# Mutating a minibinder against a Nitrososphaera signal-transduction protein

The target was a putative signal-transduction protein containing cAMP-binding and CBS domains, from Nitrososphaera.

Target sequence (possibly a single domain): MLFCGQIYTYMERAGRAVSLKAGKVADKAFVSMDENTLVADAAKTMYERKECTIIVTRNDPNTRSRIPAGIITERDIIYRIVAQNRGPFKVTLKDIMSAPLITVDSEATAEQALSIMKENDIGRLPVISRKGVIMGLLTMKMLVKRVSIGNAAQAE

Starting binder: GKKIQKMTKKLLKLAFEKWKYKYEFEKNPNKDKKAKKKFEKKAEKFKKKILKLLFEVVKLMGQ

Folding the sequences together gives this model.
Amino acid sequence: MLFCGQIYTYMERAGRAVSLKAGKVADKAFVSMDENTLVADAAKTMYERKECTIIVTRNDPNTRSRIPAGIITERDIIYRIVAQNRGPFKVTLKDIMSAPLITVDSEATAEQALSIMKENDIGRLPVISRKGVIMGLLTMKMLVKRVSIGNAAQAE
Amino acid sequence: GKKIQKMTKKLLKLAFEKWKYKYEFEKNPNKDKKAKKKFEKKAEKFKKKILKLLFEVVKLMGQ
């Protein structure tokens, strides 16, 4: 994730966007799929929706809600399925997803989210509520966009 | 078979080219608005090509 590392450096130097709340910055239009979904169906969804990232969920029997279980990207399918000649019509997301899922609370600051991303070398960070509900997907792109907008608004 | 191998090689090459393009763009500081817009447009083209080819390869692997 070299691209994400360079954005981390930019965000640290800018400083200002790190005070924003993760829940305010996160993209609410994320794609999620159940952990028992076949990899082939995930690849189809990525193509149809033009989305590189899927949040993998499972049903929590205690709360009867969808909770985050992992994350998968197109790169994960390429390297973990295609390059390894594994069967995408018999392997599920649970088998290859990045887990346990690293997340951030919706009330955390962008600085806290940036620290988590840097510490774990990731560019996609699901945002959850205190109840464990997925609120959105935070990306370095969203952080950069909010810094640029905030700085311009204050300069005016 | 051989079609899957050829398409897999193409897919891996595209994934590397996308990574390289992003790396070289992010390596240079002081990018203006026009350069950022051009980068985003080409990155979107890479994304679409990669996702399409990945799904095609996945379908072939199921035959």
């Amino acid at each position: 994730m070299l691209f994400c590392g360079q954005i981390y450096t930019y965000m640290e130097r800018a400083g200002r966007a790190v005070s924003l709340k993760a829940g305010k910055v996160a993209d609410k239009a994320f794609v999620s799929m159940d952990e028992n979904t076949l990899v082939a169906d995930a690849a189809k969804t990525m193509y149809e929706r033009k989305e590189c990232t899927i949040i993998v969920t499972r049903n929590d029997p205690n709360t009867r809600s969808r909770i985050p279980a992992g994350i998968i990207t197109e790169r994960d399918i390429i390297y973990r399925i295609v390059a390894q000649n594994r069967g995408p019509f018999k392997v599920t997301l649970k088998d290859i997803m990045s887990a346990p899922l690293i997340t951030v609370d919706s009330e955390a600051t962008a600085e806290q989210a940036l620290s988590i991303m840097k510490e774990n070398d990731i560019g996609r960070l699901p945002v959850i509520s205190r109840k464990g509900v997925i609120m959105g997907l935070l990306t370095m792109k969203m952080l950069v966009k909010r810094v640029s907008i905030g700085n311009a608004a204050q300069a005016e | 078979g051989k079609k899957i191998q050829k398409m897999t090689k193409k897919l891996l090459k595209l994934a590397f080219e996308k990574w390289k393009y992003k790396y070289e763009f992010e390596k240079n500081p002081n990018k203006d608005k026009k350069a950022k817009k051009k980068f985003e447009k080409k990155a979107e083209k890479f994304k679409k090509k990669i996702l399409k080819l990945l799904f095609e390869v996945v379908k072939l692997m199921g035959q």

All structures and outcomes here were computed rather than measured, and real binding may differ.

## 1. Met61Ser

Predicted binding after Met61Ser was worse than that of the starting design, which remained the incumbent, or best design so far. Met61, in the binder's second helix, had rested against the target's Val82, Asn85 and Pro88, whereas serine reached only Pro88. Binder Val58 gained contact with target Phe89, apparently too little to compensate.

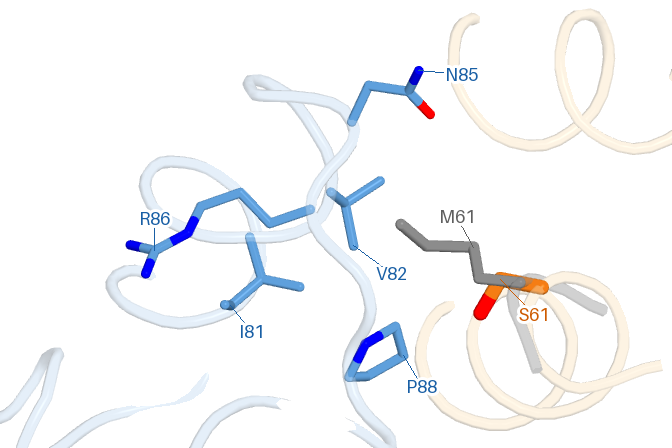
Met61Ser, with the old side chain in gray, the new one in orange, and target Ile81, Val82, Asn85, Arg86 and Pro88 in blue. The close-ups each come from a single predicted structure, whose polar contacts are dashed; the text goes by what most predictions agree on, which may be fewer bonds.

## 2. Phe55Ser

The computed verdict on Phe55Ser was that binding worsened greatly. This second-helix phenylalanine had lain against target Lys44 and Tyr47, and serine kept only Tyr47. A small polar group probably could not replace a broad ring covering the tyrosine and the lysine's hydrocarbon stem.

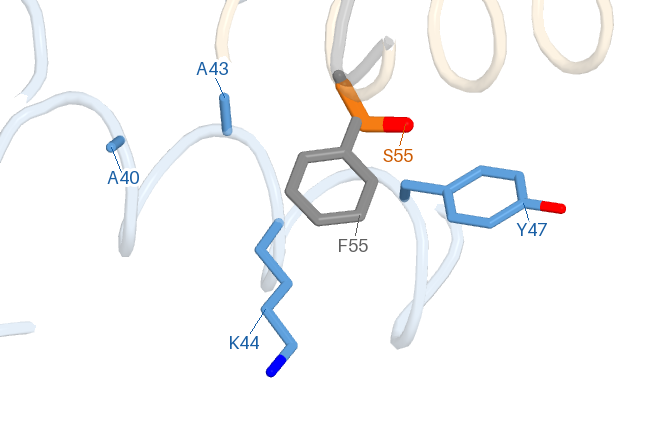
Phe55Ser beside target Ala40, Ala43, Lys44 and Tyr47.

## 3. Met7Lys + Lys49Ala

For Met7Lys + Lys49Ala, the prediction was improved binding, and this mutant became the incumbent. Neither position 7 in the first helix nor position 49 in the second made steady contact with the target, before or after. The contacts therefore did not explain the gain, and neither mutation could be credited alone.

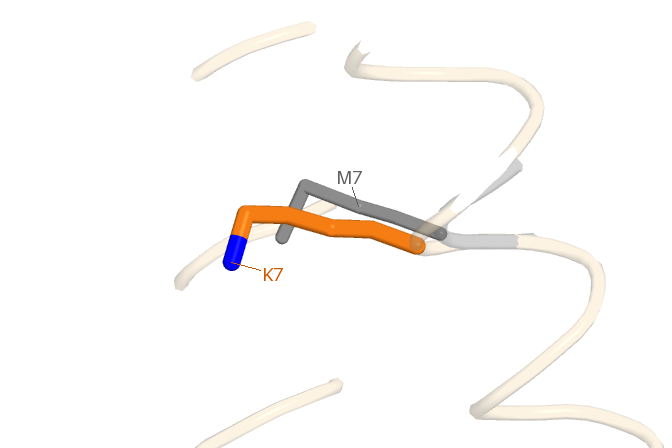
Met7Lys, with no target residue near enough to be drawn.

## 4. Ile50Thr + Leu53Thr

Modelled binding after Ile50Thr + Leu53Thr was worse than the incumbent's. In the binder's second helix, position 50 only grazed target Glu74 and Ile78 with either side chain, and position 53 had no lasting target contact. Threonine is more polar than either original residue and a poorer helix former, so the cost may have fallen on the binder's own fold.

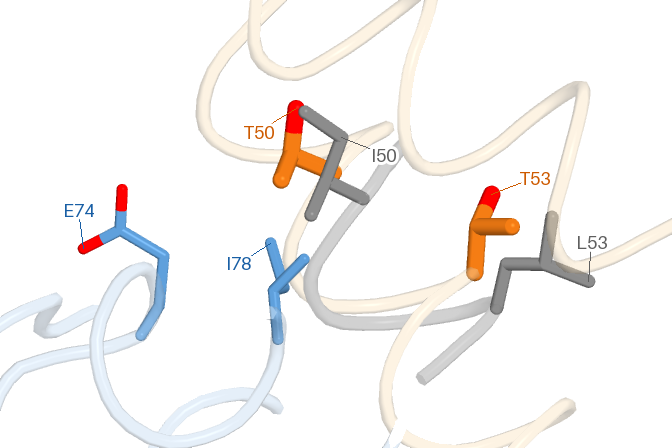
Ile50Thr + Leu53Thr with target Glu74 and Ile78.

## 5. Lys48Leu

The verdict on Lys48Leu was that predicted binding held steady, so the incumbent stayed. The second-helix lysine had just brushed target Lys50, while leucine settled against it. Neither the closer contact nor the removal of a like charge brought an evident benefit.

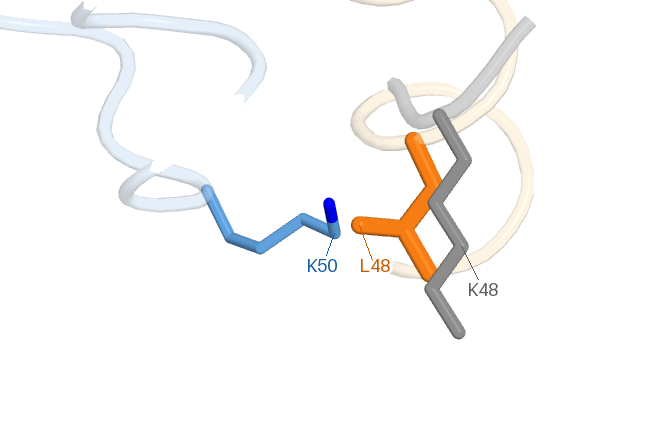
Lys48Leu next to target Lys50.

## 6. Phe55His

For Phe55His, computed binding was essentially unchanged, and the mutation was not kept. Histidine preserved the contacts with target Lys44 and Tyr47. Set beside the serine mutant, this suggested that a flat ring mattered more at binder position 55 than strong hydrophobicity.

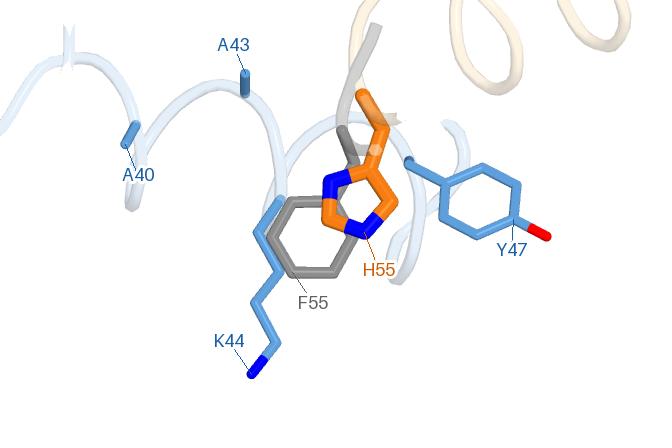
Phe55His with target Ala40, Ala43, Lys44 and Tyr47.

## 7. Ala15Val + Phe55His

Binding after Ala15Val + Phe55His was predicted to be far worse than the incumbent's. Histidine again met target Lys44 and Tyr47, while the first-helix valine, like alanine before it, only skimmed target Ile78 and Tyr79. Since Phe55His alone had been tolerated, suspicion fell on the valine or on the combination.

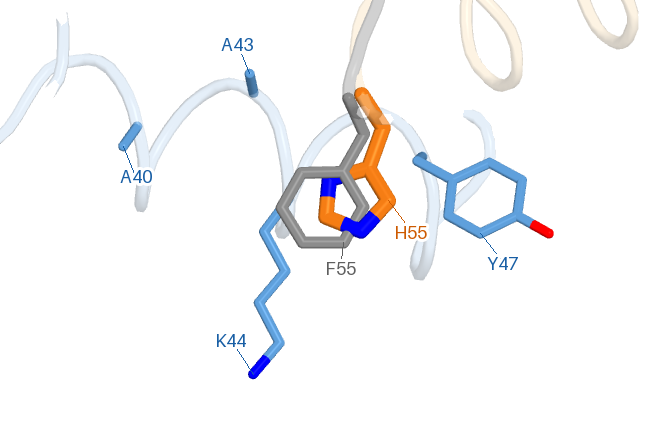
Phe55His in the double mutant, near target Ala40, Ala43, Lys44 and Tyr47.

## 8. Ala15Val

The modelled verdict on Ala15Val alone was that binding worsened, though less than in the double mutant. Valine retained the faint contacts with target Ile78 and Tyr79 and added another with Arg75, which hardly explained a loss. Its branched side chain may have suited the helix, or the available space, less well than alanine.

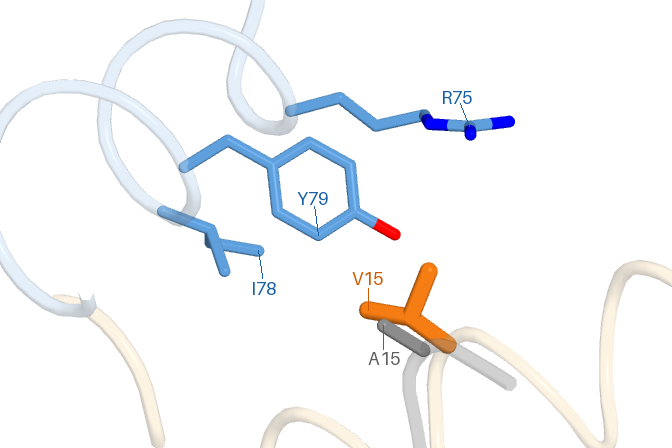
Ala15Val alongside target Arg75, Ile78 and Tyr79.

## 9. Glu40His

For Glu40His, the prediction was binding about level with that of the incumbent, which was retained. The second-helix glutamate had scarcely reached target Lys141, whereas histidine leaned against it. The glutamate had formed no steady salt bridge, which may be why its charge was dispensable.

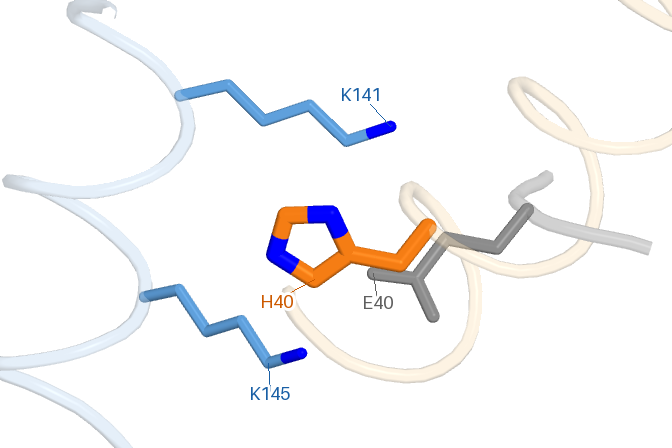
Glu40His with target Lys141 and Lys145.

## 10. Lys47Gly + Lys52Glu

Computed binding after Lys47Gly + Lys52Glu was much worse than the incumbent's. Lys47, in the binder's second helix, had hydrogen-bonded to the backbone of target Lys50 and lain against that residue and Cys52. Glycine lost all of this. Binder position 52 still touched target Tyr47, but binder Leu51 no longer did, and binder Ala15 gained firmer contact with target Ile78. The missing hydrogen bond and glycine's flexibility were plausible causes, although the charge reversal could also have contributed.

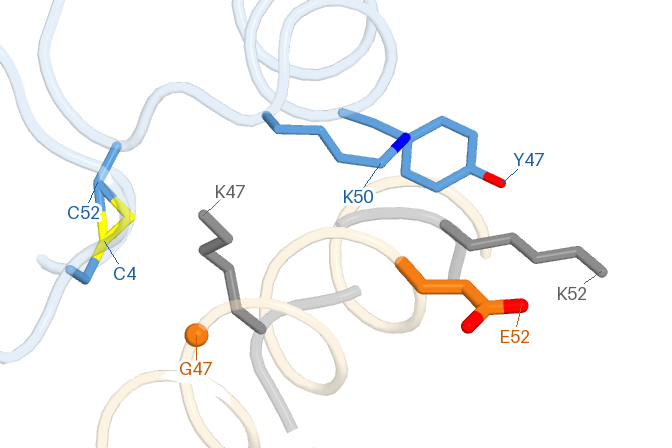
Lys47Gly + Lys52Glu with target Cys4, Tyr47, Lys50 and Cys52.

## 11. Leu51Tyr + Lys52Thr

The verdict on Leu51Tyr + Lys52Thr was a steep fall in predicted binding. On the binder's second helix, Leu51 had nestled among target Met46, Tyr47, Lys50, Cys52 and Glu74, while binder Lys52 touched target Tyr47. The mutant could not be placed reliably, leaving its contacts unknown. Tyrosine may have been too bulky for the leucine's niche, but neither mutation was tested alone.

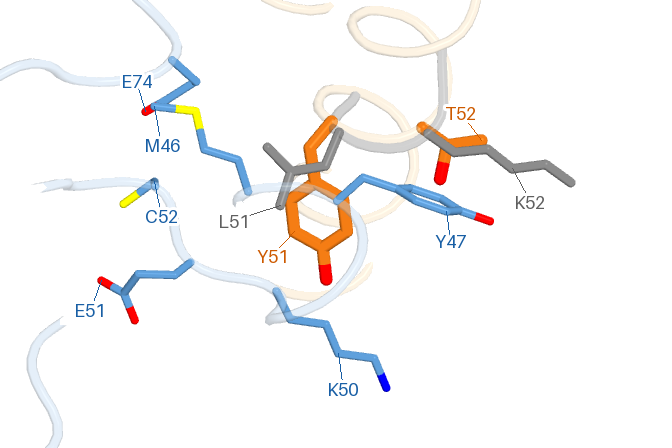
Leu51Tyr + Lys52Thr with target Met46, Tyr47, Lys50, Glu51, Cys52 and Glu74.

## 12. Met61Phe

For Met61Phe, the prediction was greatly weakened binding. In the incumbent, methionine touched target Ile81, Val82, Asn85 and Pro88. Phenylalanine lost the helical Ile81 and Val82 and met only the target's loop, at Asn85, Arg86 and Pro88, while binder Val58 again picked up target Phe89. With serine also disfavored, the site seemed to need a long, flexible, nonpolar side chain.

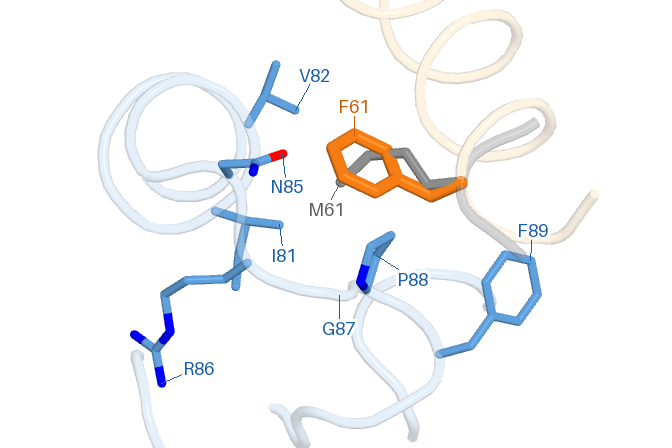
Met61Phe with target Ile81, Val82 and Asn85 through Phe89.

## 13. Lys59Trp

Expected binding after Lys59Trp was on par with the incumbent's, and the mutation was left behind. Tryptophan turned a glancing contact between the binder's second helix and target Phe89 into a fuller one. As with Lys48Leu, extra contact at the apparent rim of the interface brought no clear gain.

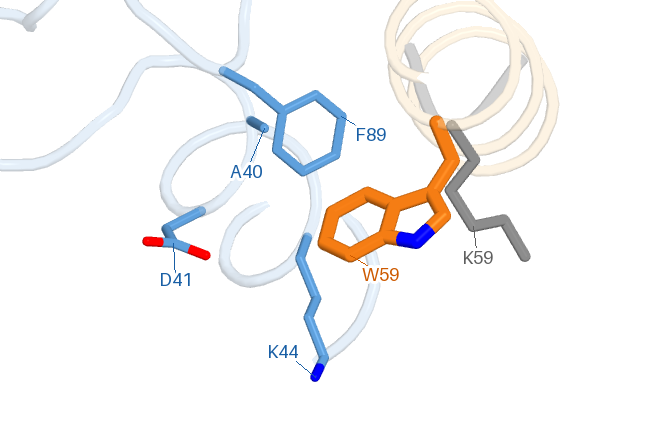
Lys59Trp near target Ala40, Asp41, Lys44 and Phe89.

## 14. Leu11Arg + Lys47Met

The computed verdict on Leu11Arg + Lys47Met was that binding worsened sharply. Leu11, in the binder's first helix, had covered target Ile78 and Val82, and binder Lys47 had bonded to the backbone of target Lys50. No trustworthy bound arrangement emerged for the mutant. Arginine would bring charge to a nonpolar patch, and methionine's side chain cannot donate the hydrogen bond, so either or both could have been responsible.

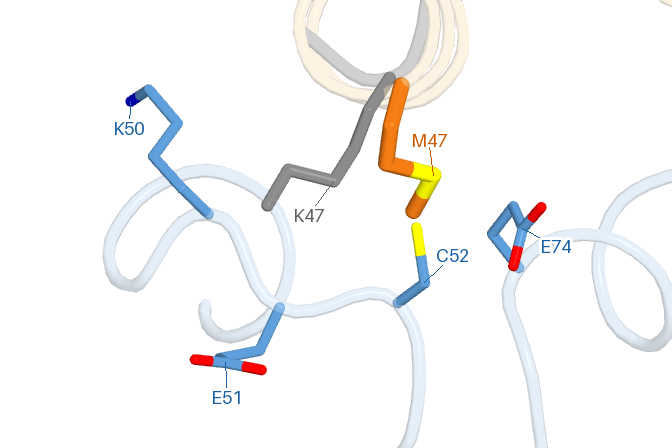
Lys47Met, with the mutant laid onto the earlier design's pose, beside target Lys50, Glu51, Cys52 and Glu74.

## 15. Trp19Asp

For Trp19Asp, the prediction was improved binding, and this mutant, still carrying Met7Lys + Lys49Ala, became the incumbent. The first-helix tryptophan had made no steady target contact, but aspartate formed a salt bridge with target Arg75. The gain probably came from this charge pair, adjacent to the existing one between binder Lys18 and target Glu74.

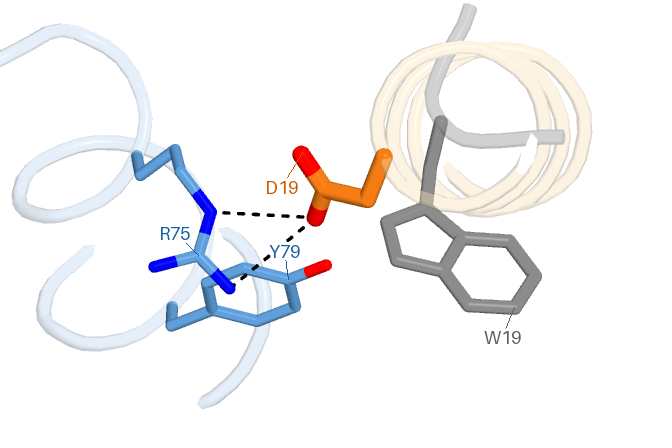
Trp19Asp with target Arg75 and Tyr79.

## 16. Leu12His + Glu40Asp

Modelled binding after Leu12His + Glu40Asp was about the same as that of the new incumbent, which stayed. First-helix position 12 traded target Tyr79 for Ala83, and binder position 40 remained at the fringe of target Lys141. Binder Lys48, Leu51 and Phe55 gained contacts with target Lys50, Glu51 and Ala43, respectively, without a net advantage.

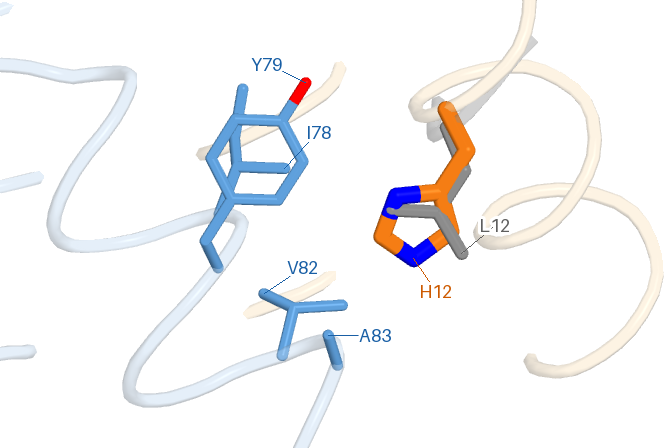
Leu12His beside target Ile78, Tyr79, Val82 and Ala83.

## 17. Asp19Trp + Asn28Asp

The verdict on Asp19Trp + Asn28Asp was that predicted binding worsened. Restoring tryptophan reduced the salt bridge with target Arg75 to a marginal touch, while position 28, in a binder loop, had no steady target contact in either form. This supported the value of the bridge, although an effect of Asn28Asp could not be excluded.

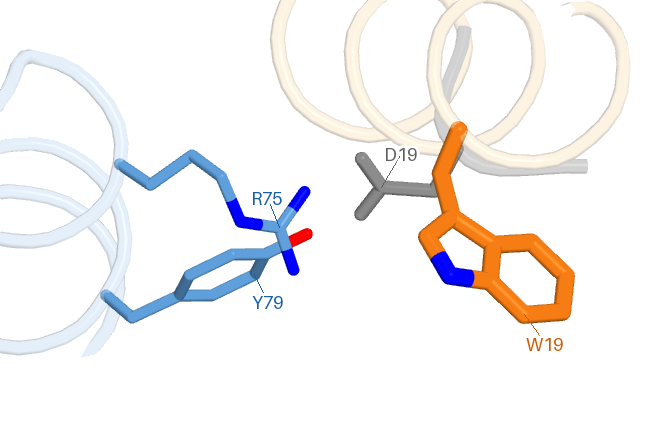
Asp19Trp with target Arg75 and Tyr79.

## 18. Val58Met

For Val58Met, the prediction was much weaker binding than the incumbent's. The second-helix valine had fitted among target Ala40, Ala43 and Pro88, and methionine exchanged Ala40 for Ile77. Binder Leu54 gained target Ala43, while binder Leu12 lost target Tyr79. The longer side chain probably overfilled a small pocket and shifted the binder.

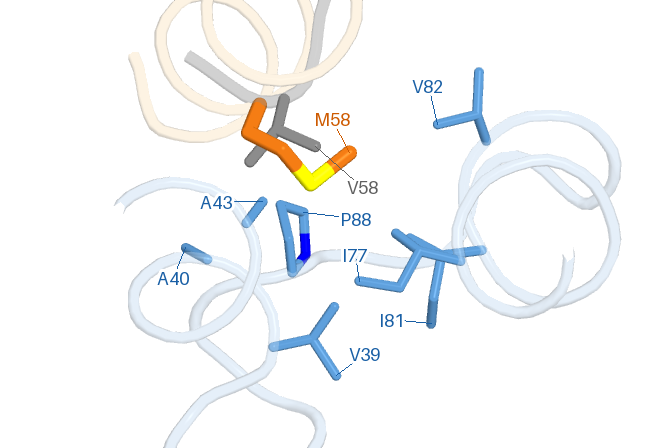
Val58Met among target Val39, Ala40, Ala43, Ile77, Ile81, Val82 and Pro88.

## The final design and what the predictions favored

The best design carried Met7Lys + Trp19Asp + Lys49Ala and was predicted to bind far better than the starting one, with a confidently modelled interface.

Final binder: GKKIQKKTKKLLKLAFEKDKYKYEFEKNPNKDKKAKKKFEKKAEKFKKAILKLLFEVVKLMGQ

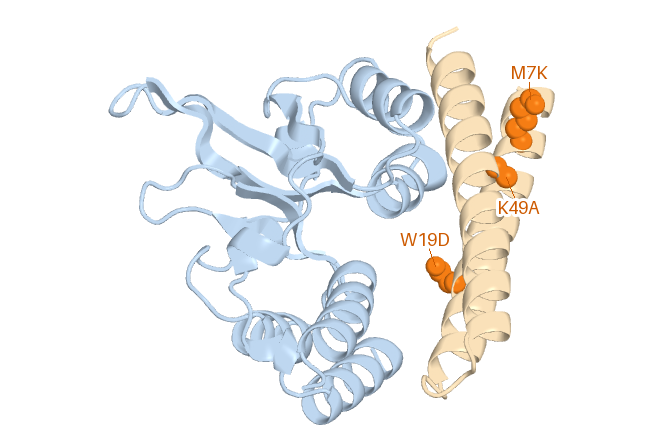
The final complex, with the target in pale blue, the binder in pale orange, and side chains that differ from the start as orange spheres.

The predictions favored a largely nonpolar binder face with closely fitted side chains: a flat ring at position 55, compact valine at 58, flexible methionine at 61 and, less certainly, leucine at 51. Binder Thr8, Leu11, Leu12, Leu54 and Val57 completed that face against the target helix bearing Ile78, Tyr79 and Val82.

They also favored well-matched polar groups. Binder Asp19 opposite target Arg75 had the most direct support. The hydrogen bond from binder Lys47 to the target backbone was probed only in double mutants, and the bridge from binder Lys18 to target Glu74 went untested. Met7Lys + Lys49Ala helped as a pair, for reasons unknown.

Added contact at binder positions 40, 48 and 59 earned no clear reward. The predictions argued against serine at 55 or 61, bulkier residues at 15, 58 or 61, and paired threonines at 50 and 53. More tentatively, they warned against tyrosine at 51, arginine at 11 and the loss of lysine at 47.